The target is a putative Fis-like DNA-binding protein from Gammaproteobacteria. Its binding site spans two helical stretches, Glu38 to Leu46 and Arg56 to Gln61, and the loop between them. Hydrophobic residues such as Tyr42, Met45 and Met57 sit there alongside charged ones, including Arg41, Asp44 and Asp47.

Target sequence: MSTDGHLNPQLNRSGSSLTDGLEGDQRSTPIRRCVHSELRRYFDMLDGEEPSNLYRMVIRQAEDALLEAVMRECRGNQTRAANWLGISRGNLRNKLANLSKK

The binder was a 118-residue nanobody, numbered here sequentially along the chain, as is the target. Every structure below, and every gain, loss or tie, is a computational estimate rather than a measurement.

Starting nanobody: QVQLQESGGGLVQAGGSLRLSCAASGTTISIYDMGWYRQAPGKERELVAGITRGGFIGYADSVKSRFTISRDNAKNTVYLQMNSLKPEDTAVYYCAAIGDDPEGTKYWGQGTQVTVSS

Backbone model:
Amino acid sequence: MSTDGHLNPQLNRSGSSLTDGLEGDQRSTPIRRCVHSELRRYFDMLDGEEPSNLYRMVIRQAEDALLEAVMRECRGNQTRAANWLGISRGNLRNKLANLSKK
Amino acid sequence: QVQLQESGGGLVQAGGSLRLSCAASGTTISIYDMGWYRQAPGKERELVAGITRGGFIGYADSVKSRFTISRDNAKNTVYLQMNSLKPEDTAVYYCAAIGDDPEGTKYWGQGTQVTVSS
């Protein structure tokens, strides 16, 4: 397992260490920590194999959780849920159709 | 502790399919990342497929699109569907539960033999 901080080794080795500490404090929210923790374990489990579809994999889970929670609070009222979410009702309906394919 | 028992291995012709199962006892698998590994004679044990407790799935390049991992937490079981099998898939297949410790301790099953004849 490689644990070096070579995110940008040529450009800013020491800056990467310094900014990680500062940005971590300012950006460390529960949702961010959850994503980072899950991805760290996922990359460790892959043991060098290349991941694929990460964007969709992460975003789909967050979106599904958001939709489920808002729909529950709105008792299934799609117009109200769309307003709470800040998206169009048509957009919400499409996303809900994908959720039910689970 | 965690006890894992694989089943579903056997002899199959190239192009065929097998479904492996890994039944867990002594704990619930919902708190573990789970993986399938394989070891052919004279080779190191290698990752085939993994599924995190959060549902993230990954595959070794050699099996992508042919193998599918899934977990059923209610049955405390992990599956590996293997399609389009090739002779190079011949190996002992092991199920593993991956712990939360910093070292990533793995708890292994006894393994099941998969043999793909040409």

At the start, Phe56 in the nanobody's CDR2 lay against the target's Leu39, Tyr42, Met57, Val58 and Gln61. Asp33 in CDR1 formed a salt bridge with target Arg41, and Ile98 in CDR3 rested on target Met45. Each mutant was made from the best design so far and compared with it.

The first mutant, G58K in CDR2, reduced predicted binding. Gly58 had only grazed the target's Tyr42 and Leu46, and with lysine the complex could not be modelled reliably. A long, charged side chain may have had no room against those hydrophobic residues.

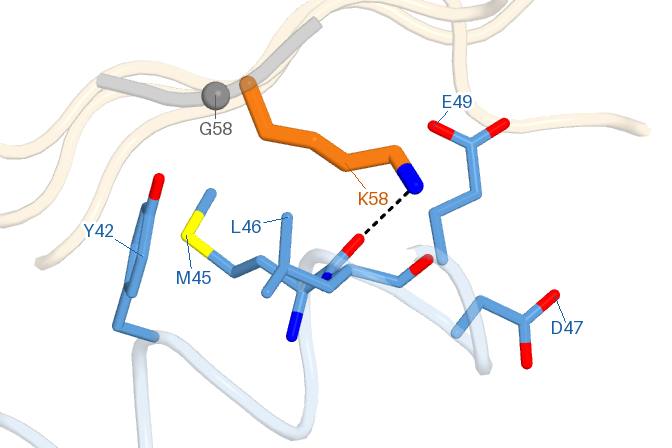
G58K near target Tyr42, Met45, Leu46, Asp47 and Glu49, with the old side chain in gray, the new one in orange and target residues in blue. Only one of the repeated predictions is pictured each time, with dashes for its possible hydrogen bonds; the discussion ignores those that don't recur across predictions.

F56H, also in CDR2, gave lower predicted affinity. Phenylalanine had covered a largely hydrophobic patch spanning both target helices, whereas histidine yielded no dependable pose. Its smaller, more polar ring was probably a poorer match for that surface.

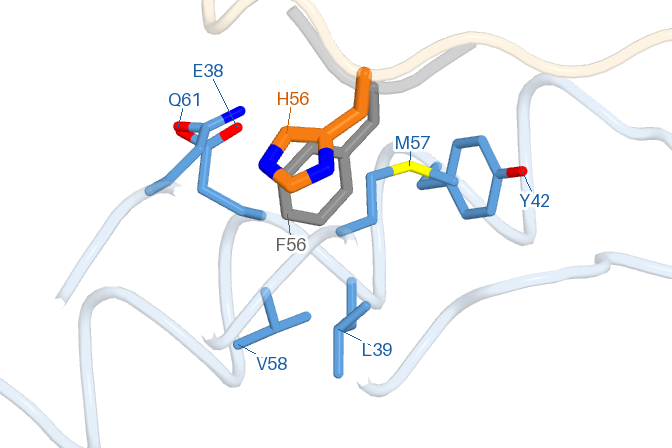
F56H laid onto the earlier pose, with target Glu38, Leu39, Tyr42, Met57, Val58 and Gln61.

With G104R/K106R in CDR3, predicted binding improved. Neither position had held a steady contact before. Now both arginines formed salt bridges with target Asp44, and Arg104 also hydrogen-bonded to the backbone of target Arg41, despite their like charges. Engaging the acidic side chain plausibly drove the gain, though neither mutation was tried alone. The pair was carried forward.

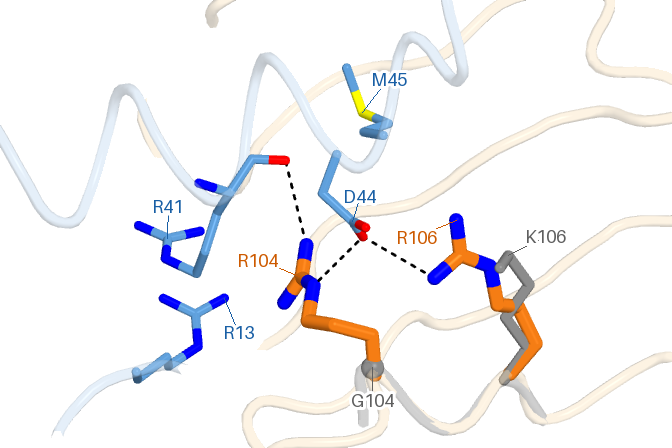
G104R/K106R near target Arg13, Arg41, Asp44 and Met45, with the old binder laid onto the new pose.

Predicted affinity was much lower for T52Y/R104L, which had no trustworthy pose. Thr52 in CDR2 had sat against target Tyr42 and Met45, where a tyrosine could be too bulky, and leucine could not reproduce Arg104's salt bridge to target Asp44. Either change might have been responsible.

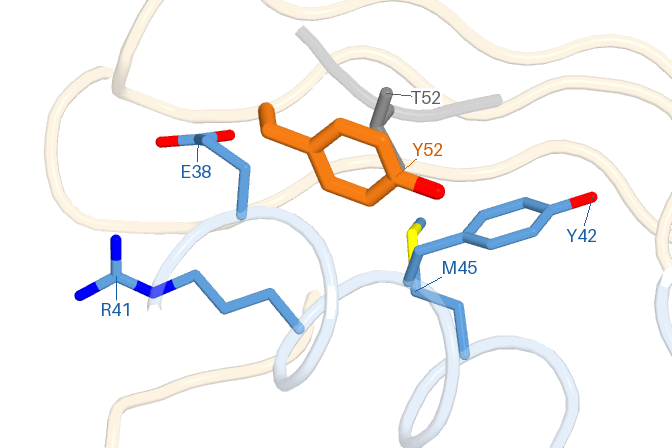
T52Y beside target Glu38, Arg41, Tyr42 and Met45.

T105R greatly improved predicted binding and became the best design so far. This CDR3 threonine had made no lasting contact, but arginine reached target Asp44 to form a salt bridge. The nanobody also shifted: Asp33 settled against target Met45 and framework Tyr37 hydrogen-bonded to that residue's backbone, while CDR2 gave up some contacts with target Tyr42 and Gln61. The benefit may have come from the new seating as well as the added charge.

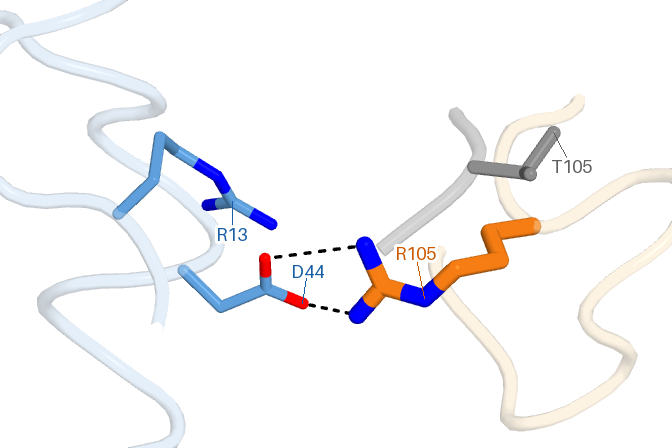
T105R near target Arg13 and Asp44, with the old binder laid onto the new pose.

G58Q sharply reduced predicted binding. Glutamine pressed against target Tyr42 and Met57, which the glycine had only brushed. The extra contact was no benefit, perhaps because any side chain here hindered the close approach of CDR2.

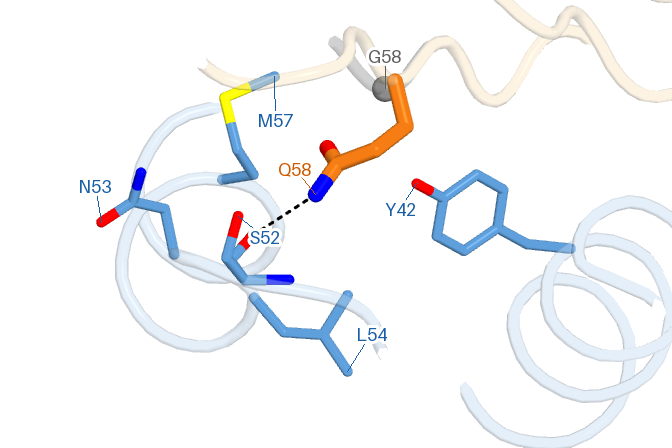
G58Q among target Tyr42, Ser52, Asn53, Leu54 and Met57.

G58A also left predicted affinity far lower. Alanine's methyl group met target Tyr42 and Leu46, and the pose shifted, costing the hydrogen bond from nanobody Tyr37 to target Met45 and the packing of framework Leu47 on target Tyr42. That so small a group could do this suggested a need for glycine's lack of a side chain, or for its backbone flexibility.

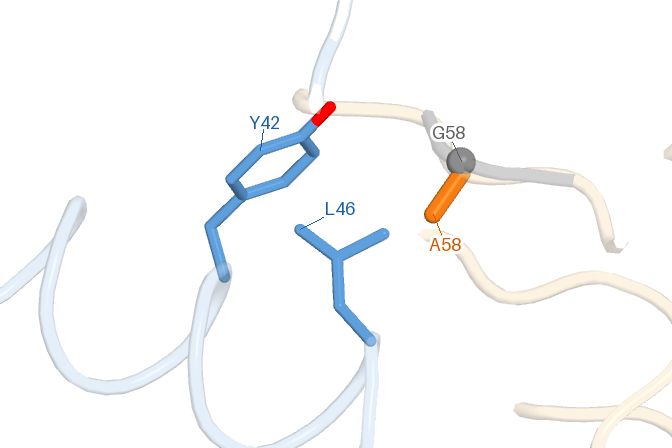
G58A beside target Tyr42 and Leu46, with the old binder laid onto the new pose.

For F56L/R106K, predicted binding was reduced. Leu56 kept part of the phenylalanine's patch but no longer touched target Tyr42 or Gln61. Lys106 retained the salt bridge to target Asp47 and the hydrogen bond to the Asp44 backbone, but lost the salt bridge to Asp44. Both positions gave something up, so the cost could not be assigned to one.

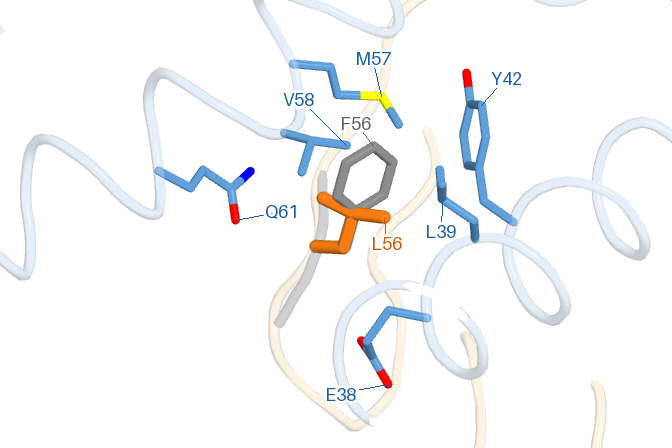
F56L near target Glu38, Leu39, Tyr42, Met57, Val58 and Gln61, with the old binder laid onto the new pose.

I98L in CDR3 left predicted binding essentially unchanged and was not kept. Leucine packed against target Met45, which isoleucine by now only skimmed, while nanobody Arg105 and Arg106 lost their salt bridges to target Asp44. The effects may have cancelled, or those particular bridges may have mattered little.

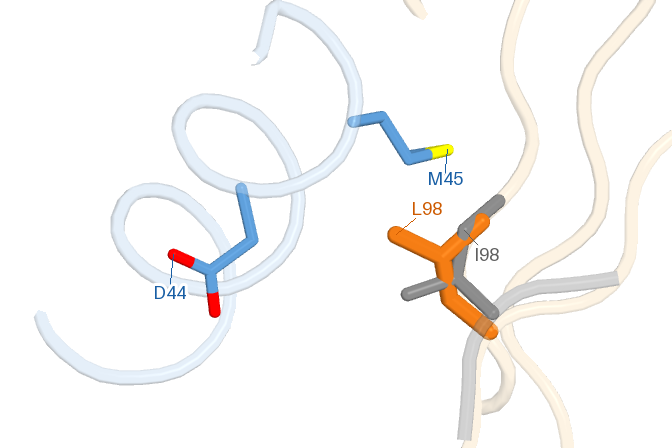
I98L next to target Asp44 and Met45.

The CDR2 double mutant G58L/Y59L had lower predicted affinity. Leu58 lay against target Tyr42, Met45 and Met57, while Leu59 lost the tyrosine's faint contact with Tyr42. Nanobody Phe56 also came away from Tyr42. This fitted the idea that filling position 58 disturbs neighbouring contacts, although Y59L may have contributed.

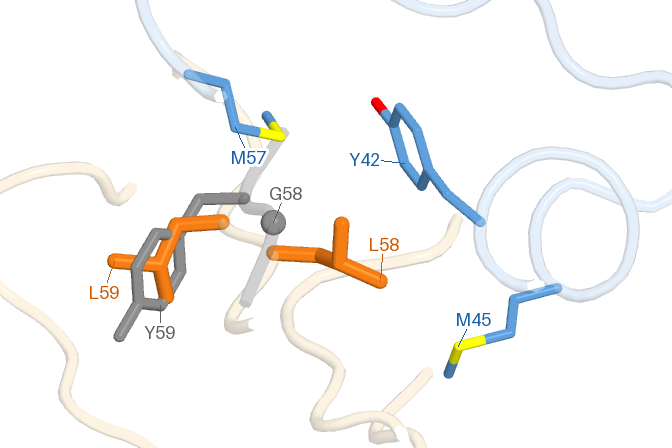
G58L/Y59L with target Tyr42, Met45 and Met57.

R106S brought a large reduction in predicted binding. Arginine had formed salt bridges with target Asp44 and Asp47 and a hydrogen bond to the Asp44 backbone, while the short, neutral serine held no stable contact. The pose shifted, and nanobody Asp33 and Tyr37 lost their hold on target Met45. Arg106 therefore seemed to anchor the whole arrangement.

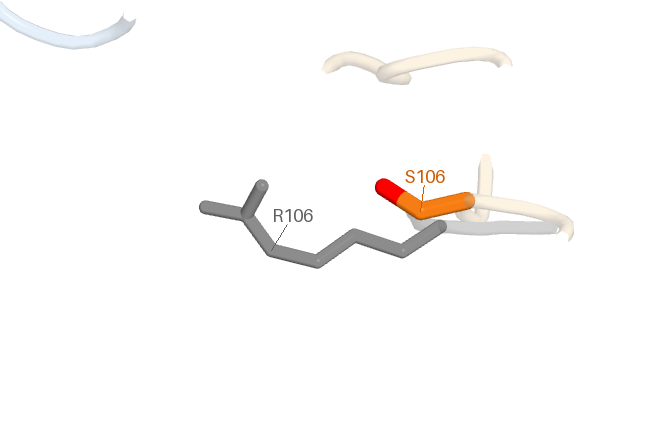
R106S with the old binder laid onto the new pose and no target residue close enough to be drawn.

Predicted affinity was far lower with D33W/Y59S, and no convincing complex emerged. Asp33 had nestled against target Arg41 and Met45, pairing with the arginine's charge, whereas Tyr59 had been only marginally involved. Crowding by tryptophan was a plausible cause, but the serine could not be ruled out.

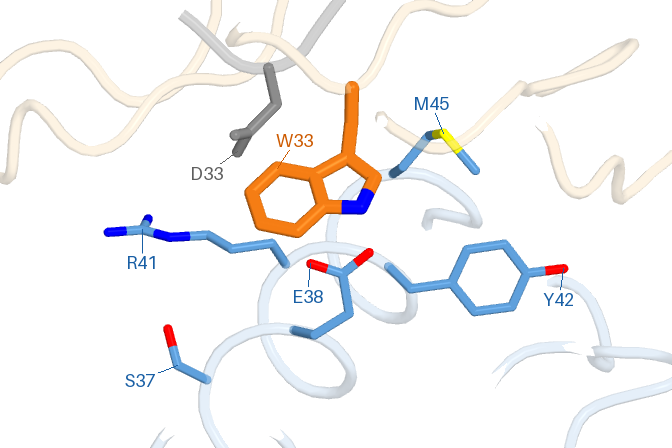
D33W among target Ser37, Glu38, Arg41, Tyr42 and Met45.

D33N/I57L improved predicted binding and was carried forward. Asn33 kept the packing on target Arg41 and Met45 without the salt bridge, and Leu57 in CDR2 kept isoleucine's backbone hydrogen bond to target Gln61. Nanobody Thr52 regained contact with target Tyr42, and Arg104 took over the Asp44 salt bridge from Arg105 and Arg106. These contacts did not clearly explain the gain or show which mutation produced it.

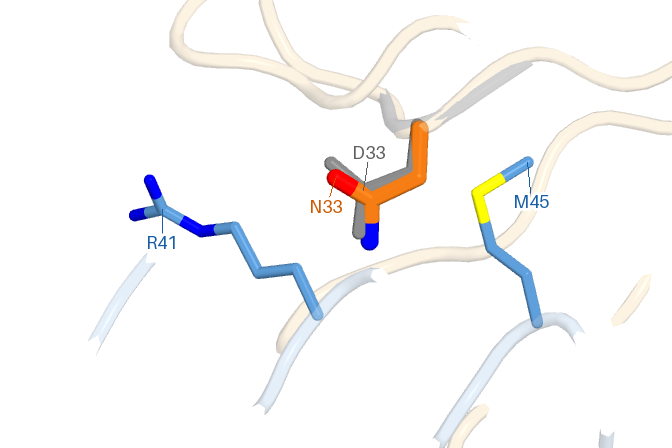
D33N beside target Arg41 and Met45.

With L57H, predicted binding was greatly reduced and the pose became uncertain. Leu57 had bonded to target Gln61 through its backbone, which histidine could in principle also do, so the contacts left this result unexplained. The aliphatic side chain may have helped to shape CDR2.

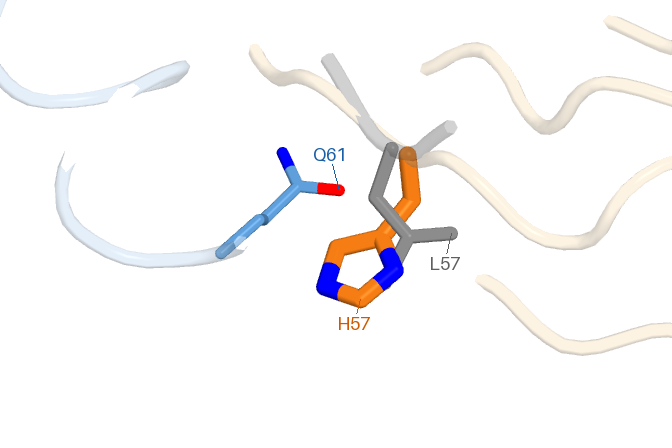
L57H laid onto the earlier pose, near target Gln61.

G35R in CDR1 gave much lower predicted affinity. Glycine had lain just within reach of target Met45, and the arginine mutant could not be placed with confidence. A large, charged side chain probably intruded where the methionine needed to sit.

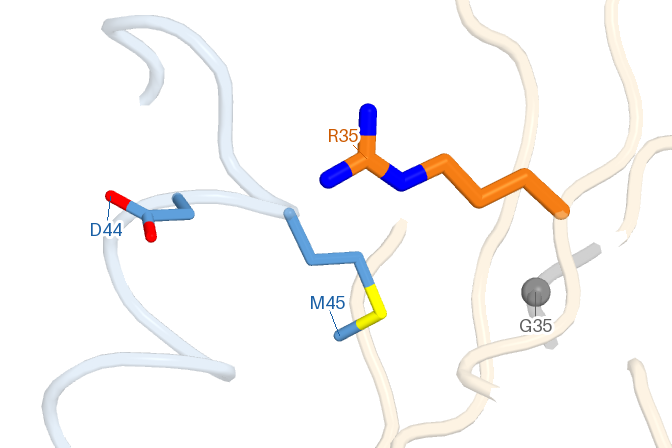
G35R near target Asp44 and Met45.

G58A/R106S reduced predicted binding steeply, leaving no reliable pose. It added a methyl group facing target Tyr42 and Met57 and removed the arginine that held target Asp47 and the Asp44 backbone. Each mutation had been costly alone in an earlier design, so both likely contributed.

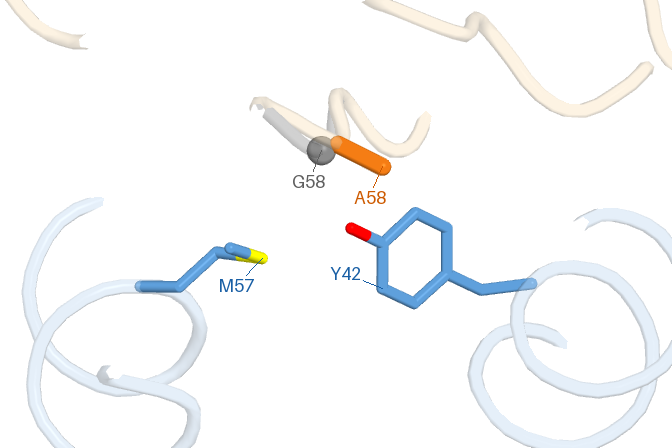
G58A laid onto the earlier pose, with target Tyr42 and Met57.

F56L on its own made predicted affinity much lower. Leucine still touched target Glu38 and Met57, but lost Leu39, Tyr42, Val58 and Gln61, and new backbone hydrogen bonds to Glu38 did not compensate. Together with the histidine result, this suggested that the patch needed both the breadth and the hydrophobicity of a phenyl ring.

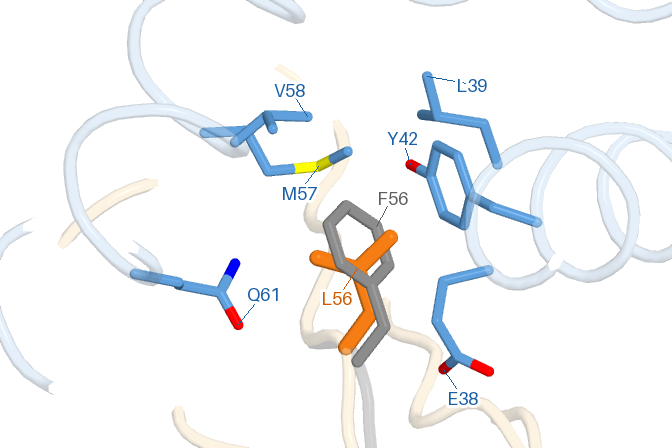
F56L with target Glu38, Leu39, Tyr42, Met57, Val58 and Gln61.

R104K left predicted binding about the same, so arginine stayed. Lysine preserved both the packing and the salt bridge with target Asp44, implying that either long, positive side chain could serve here.

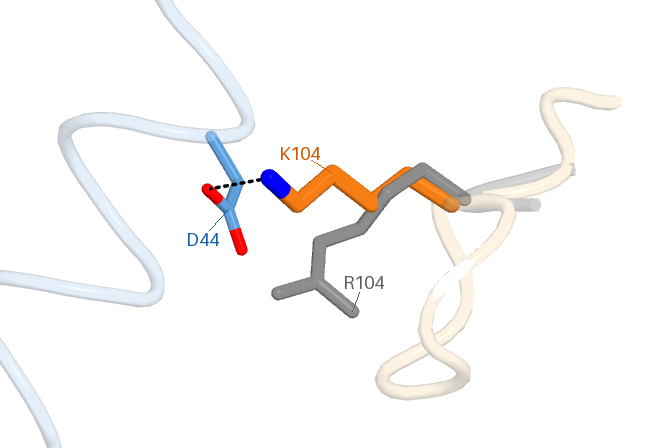
R104K beside target Asp44.

The best design overall was thus the D33N/I57L mutant, carrying D33N/I57L/G104R/T105R/K106R relative to the start. Its predicted binding was greatly improved over the starting nanobody, and its interface was modelled with confidence.

Final nanobody: QVQLQESGGGLVQAGGSLRLSCAASGTTISIYNMGWYRQAPGKERELVAGITRGGFLGYADSVKSRFTISRDNAKNTVYLQMNSLKPEDTAVYYCAAIGDDPERRRYWGQGTQVTVSS

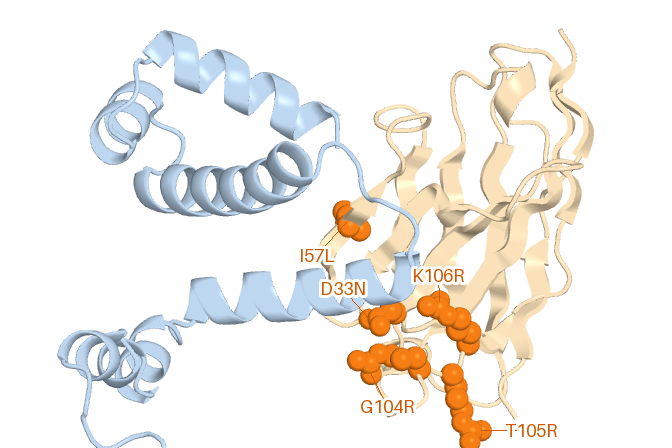
The final complex, with the target in pale blue, the binder in pale orange and side chains that differ from the start as orange spheres.

For this target, the predictions favored a hydrophobic contact in CDR2 combined with positive charge in CDR3. Nanobody position 56 did best as phenylalanine, spanning target Leu39, Tyr42, Met57 and Val58. Arg106 held target Asp47 and the Asp44 backbone, and either arginine or lysine at 104 paired with Asp44. Arginine at 105 brought a large predicted gain, although its own salt bridge did not persist in the final model. Around target Arg41 and Met45, a compact polar residue suited position 33, supported by framework Tyr37 and Leu47, which both contacted Met45. Leucine or isoleucine suited position 57.

The predictions argued against replacing Gly58, even with alanine, against arginine at Gly35, against leucine or histidine at 56, against histidine at 57 and against serine at 106. Large aromatics at 33 and 52 were also suspect, though tried only in double mutants. The favored binder stayed small where it lay close to the target's Tyr42 and Met45, and used long, basic side chains to reach the target's Asp44 and Asp47.